Interviewer: What surface does this 66-residue minibinder cover on its target, a bacterial winged helix family transcriptional regulator?

The target sequence is: MGKVMILSFSEDEEDVCQRMLQIISESPRFEGCNVLQVEKHLSIGGMKLNLAEKNVVIHGAEVMLTNREFEILYLLAQSPGRVFSKEQIYDIVWQEPYSGDYNIVMSHIRHIREKIEDNPGKPLYCRTAN

The starting binder is: SPSDAELLAMIQARRDEATASGGVSPLEQIMADLAAFTDVMEEAGFDFDALDKLLFGDDGYDYDDQ

Designer: It covers a largely hydrophobic patch around target I44, L76 and A77, the loop from P80 to S85, and the helical face from N103 to E117, where nonpolar side chains mix with arginines and histidines. All structures and outcomes here are computed predictions about the interface, not measurements. Each trial is compared with the parent sequence, the best design so far.

Interviewer: How does I30→N fare in the binder's second helix?

Designer: I30 rests against target I44, L76 and A77. The substitution is strongly disfavored by the calculation, and no reliable pose emerges. A polar amide probably pays to shed its water without finding hydrogen-bond partners on this patch.

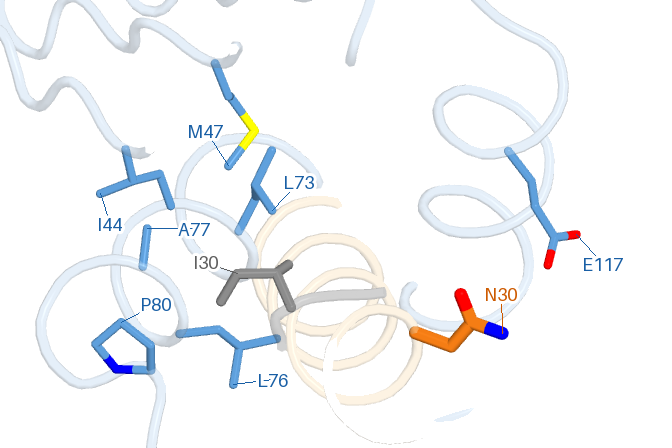
Binder I30→N near target I44, L76 and A77, with the old side chain gray, the new one orange and target residues blue. Dashes in these pictures mark polar contacts in a single prediction; some don't hold up in repeat predictions, and the text doesn't count them.

Interviewer: What about G60→K?

Designer: Binder G60 lies in a loop and just grazes target H111. The variant ranks about level with the parent sequence, which is retained. The lysine finds no lasting contact, so its charge probably has little to act on.

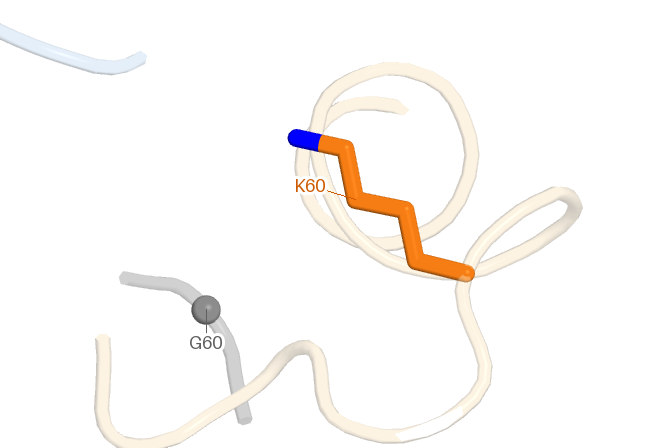
Binder G60→K, with no target residue close enough to be drawn.

Interviewer: What happens with L27→A/F48→E/D52→E?

Designer: L27, in helix 2, lies against target G46 and M47. In helix 3, F48 covers target M106 and R110, while D52 hydrogen-bonds to S107 and H111 and forms a salt bridge with R110. The combination ranks far lower, and the binder cannot be placed with confidence. Losing two large hydrophobic side chains is a plausible cause, but this trial cannot assign blame to any one substitution.

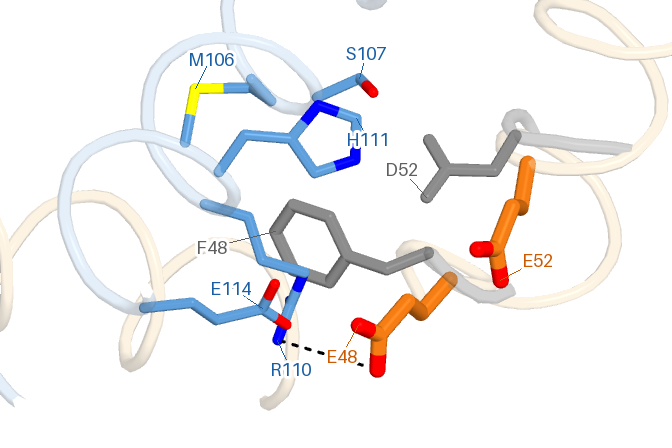
Binder F48→E/D52→E beside target M106, S107, R110 and H111.

Interviewer: And G60→A?

Designer: Replacing this loop glycine, with its faint touch on target H111, is predicted to be neutral. Alanine makes no consistent contact, and binder F56 loses its packing against H111. Neither lysine nor alanine matters much here, suggesting a peripheral position, and glycine stays.

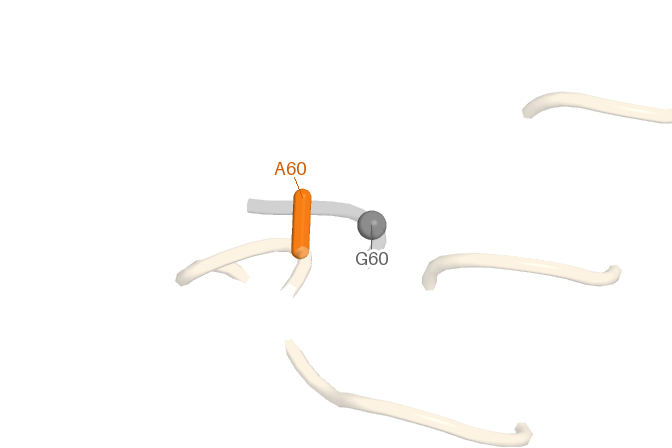
Binder G60→A, with no target residue near enough to show.

Interviewer: What does I30→V do?

Designer: This is again the isoleucine against target I44, L76 and A77. Valine ranks about the same and is not adopted. It keeps I44 and A77, while binder L34 picks up L76 and leaves R113, among other small shifts. Set beside asparagine, this suggests that hydrophobic character matters more here than exact size.

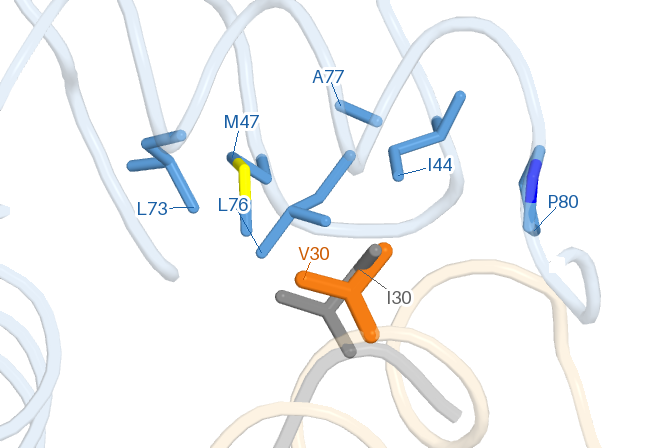
Binder I30→V beside target I44, L76 and A77.

Interviewer: How about D33→N, in the same helix?

Designer: D33 only brushes target P80 and R82. The calculation favors the substitution, and it enters the parent sequence. N33 hydrogen-bonds to the backbone of both residues. Binder Q29 also gains a hydrogen bond to the backbone of target G81, and binder R15 settles against G81 and V83. Unlike a charged aspartate, asparagine can donate hydrogen bonds to backbone carbonyls, which probably suits this loop.

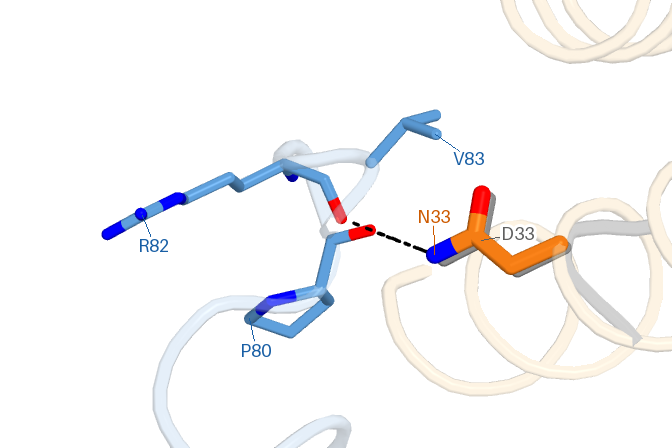
Binder D33→N beside target P80, R82 and V83.

Interviewer: What comes of M31→V?

Designer: In the current parent sequence, M31 reaches from helix 2 to target I116 and Y125. The substitution is neither favored nor disfavored, so methionine remains. The shorter valine only skims I116 and E117, which suggests that methionine's packing contributes little.

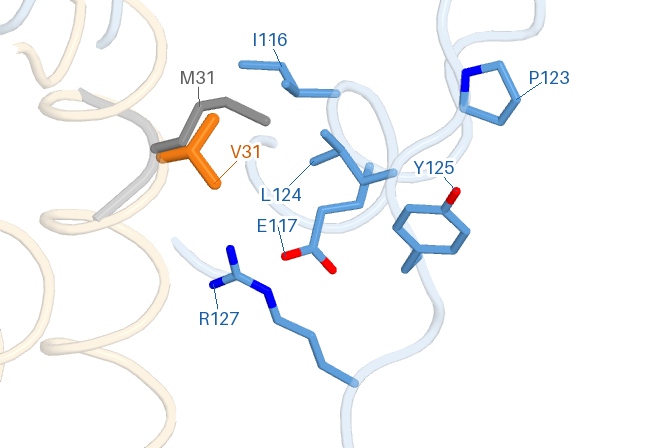
Binder M31→V near target I116, E117 and Y125.

Interviewer: And F37→M?

Designer: F37, also in helix 2, contacts target V83, M106 and I109. Methionine ranks higher and is carried forward. It keeps M106 and I109 but not V83. Meanwhile, binder L34 gains target I109, and binder F56 loses target H108. A flexible chain may fit more easily than a rigid ring, though the contacts alone do not settle the reason.

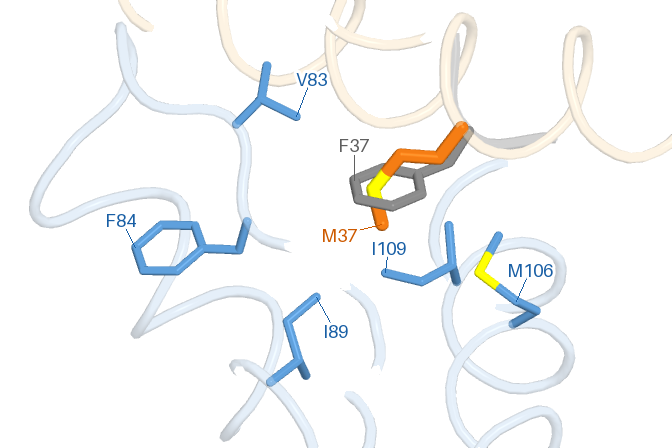
Binder F37→M among target V83, I89, M106 and I109.

Interviewer: What is the effect of A35→L?

Designer: A35 sits on helix 2, scarcely reaching target R113. Leucine is predicted to be neutral and is not kept. It does lie against R113, but extra contact with a flexible, charged side chain may be worth little.

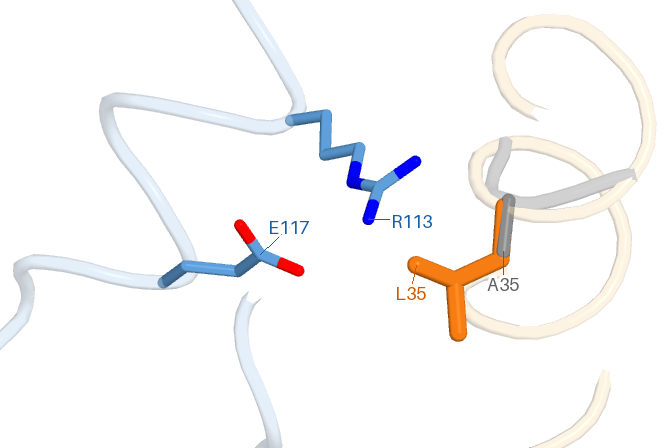
Binder A35→L near target R113 and E117.

Interviewer: How does D49→N turn out?

Designer: D49, in helix 3, forms a salt bridge with target R110. The ranking is essentially unchanged, and aspartate stays. Asparagine holds no steady contact, so the bridge seems dispensable, perhaps because binder D52 also pairs with R110.

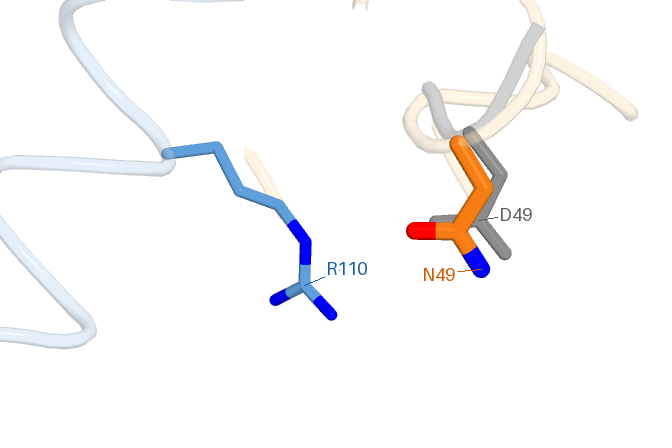
Binder D49→N beside target R110.

Interviewer: What about L34→E?

Designer: L34 extends from helix 2 among target L76, I109, I112 and R113. Glutamate is predicted to be strongly deleterious, leaving no trustworthy pose. Even with an arginine nearby, burying a carboxylate among these nonpolar residues is probably too costly.

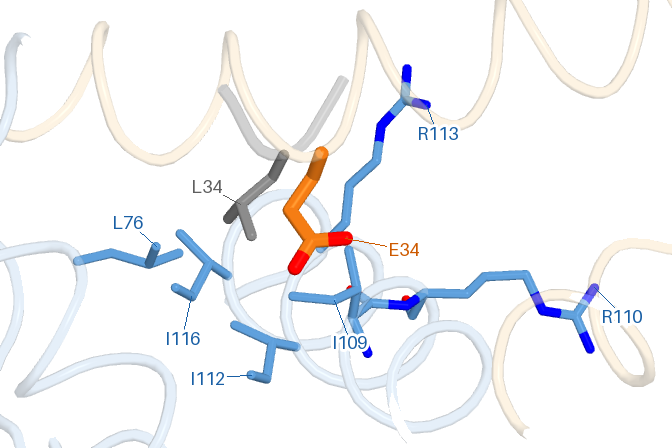
Binder L34→E among target L76, I109, I112 and R113.

Interviewer: And Q12→P, in helix 1?

Designer: Q12 leans on target V83. The proline variant ranks far lower. P12 hardly reaches V83, and although binder I11 gains that contact, binder R15 loses its packing against G81 and V83. Proline lacks the backbone hydrogen needed for helical hydrogen bonding, so it probably distorts the helix facing this target loop.

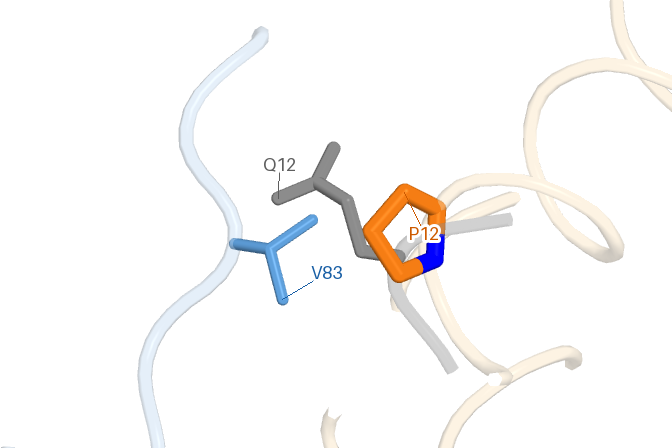
Binder Q12→P beside target V83.

Interviewer: What happens with L34→Y?

Designer: The leucine touches target L76, I109, I112 and R113, and the calculation strongly disfavors exchanging it for tyrosine. Y34 keeps all those neighbors and adds L73, so lost contacts do not explain the result. The site may accommodate a bulky ring or a hydroxyl poorly. Together with glutamate, this points to a need for a moderately sized, nonpolar side chain.

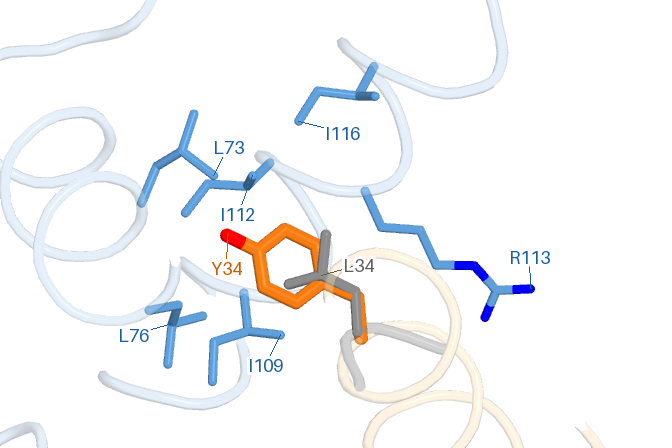
Binder L34→Y among target L73, L76, I109, I112 and R113.

Interviewer: How does L8→Y/R15→F/F46→M fare?

Designer: In helix 1, L8 touches target S85, and R15 lies against G81 and V83. F46, in a binder loop, contacts target N103 and M106. The combination is predicted to be beneficial and becomes the parent sequence.

Y8 spreads across target V83, F84 and S85 and hydrogen-bonds to the V83 backbone, while F15 and M46 keep their predecessors' partners. Binder Q29 and N33 lose their hydrogen bonds to G81 and P80, respectively, and binder M37 leaves M106. Broader coverage of the target loop may outweigh those losses, but no substitution can be credited alone.

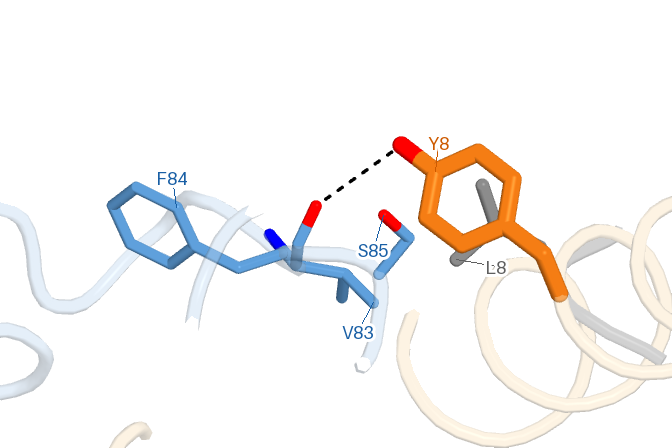
Binder L8→Y beside target V83, F84 and S85.

Interviewer: What does M41→I do?

Designer: M41, in helix 2, rests on target M106. Isoleucine ranks lower, so methionine is retained. I41 still touches M106, but its neighbors shift. Binder L34, T38 and M46 lose packing against target I109, R113 and M106, respectively, although binder M37 and F48 gain contacts. Branching close to the backbone may disturb how the helix sits.

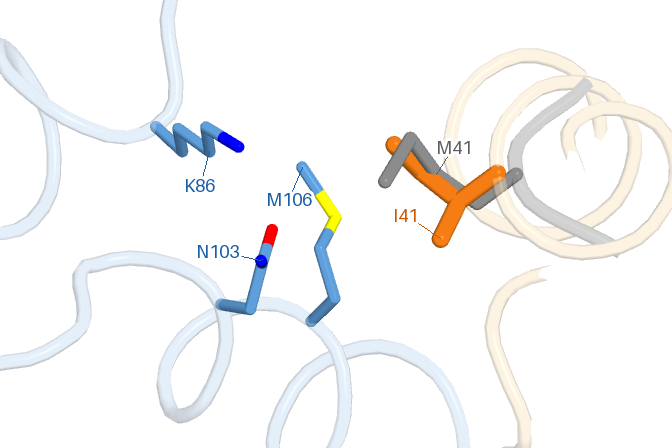
Binder M41→I near target K86, N103 and M106.

Interviewer: And Q66→L?

Designer: Q66, at the binder's C terminus, makes only glancing contact with target N67. The calculation has no clear preference, and the parent sequence stands. Leucine finds no stable partner, probably because this end of the chain is exposed and mobile.

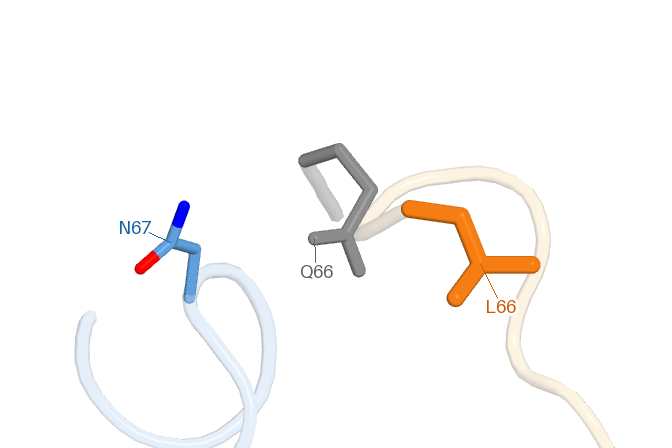
Binder Q66→L near target N67.

Interviewer: Which design ranks highest overall?

Designer: The one carrying L8→Y/R15→F/D33→N/F37→M/F46→M. It ranks far higher than the starting binder, and its interface is predicted with confidence.

Its sequence is: SPSDAELYAMIQARFDEATASGGVSPLEQIMANLAAMTDVMEEAGMDFDALDKLLFGDDGYDYDDQ

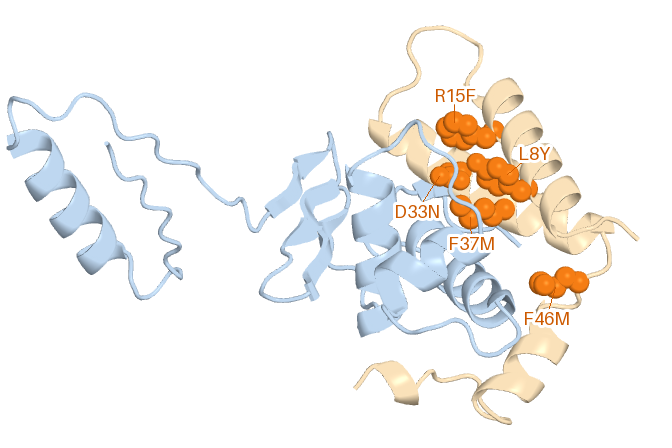
The whole final complex, with the target pale blue, the binder pale orange and the side chains that differ from the start as orange spheres.

Interviewer: What does this target want from a binder?

Designer: The predictions favor a hydrophobic core on binder helix 2. That means isoleucine or valine at position 30 against target I44 and A77, and leucine at 34 against L76, I109 and I112. Methionine is preferred to phenylalanine at 37, where it ends up against target I89 and I109, and to isoleucine at 41, against M106.

Along the target loop from P80 to S85, they favor side chains that hydrogen-bond to the backbone or lie across it: asparagine at binder position 33, and Y8 and F15 as part of a set with the more distant M46. Binder F48, D52 and F56 cover the target helix from I104 to H111 with aromatic packing and polar bonds, though their individual contributions are not isolated.

Binder positions 31, 35, 49, 60 and 66 tolerate the substitutions tried without benefiting from them. The predictions argue against a polar residue at 30, charge or a bulky polar ring at 34, proline at 12, and the combination L27→A/F48→E/D52→E. They favor side chains whose shape and polarity match the site over those that simply touch more of the target.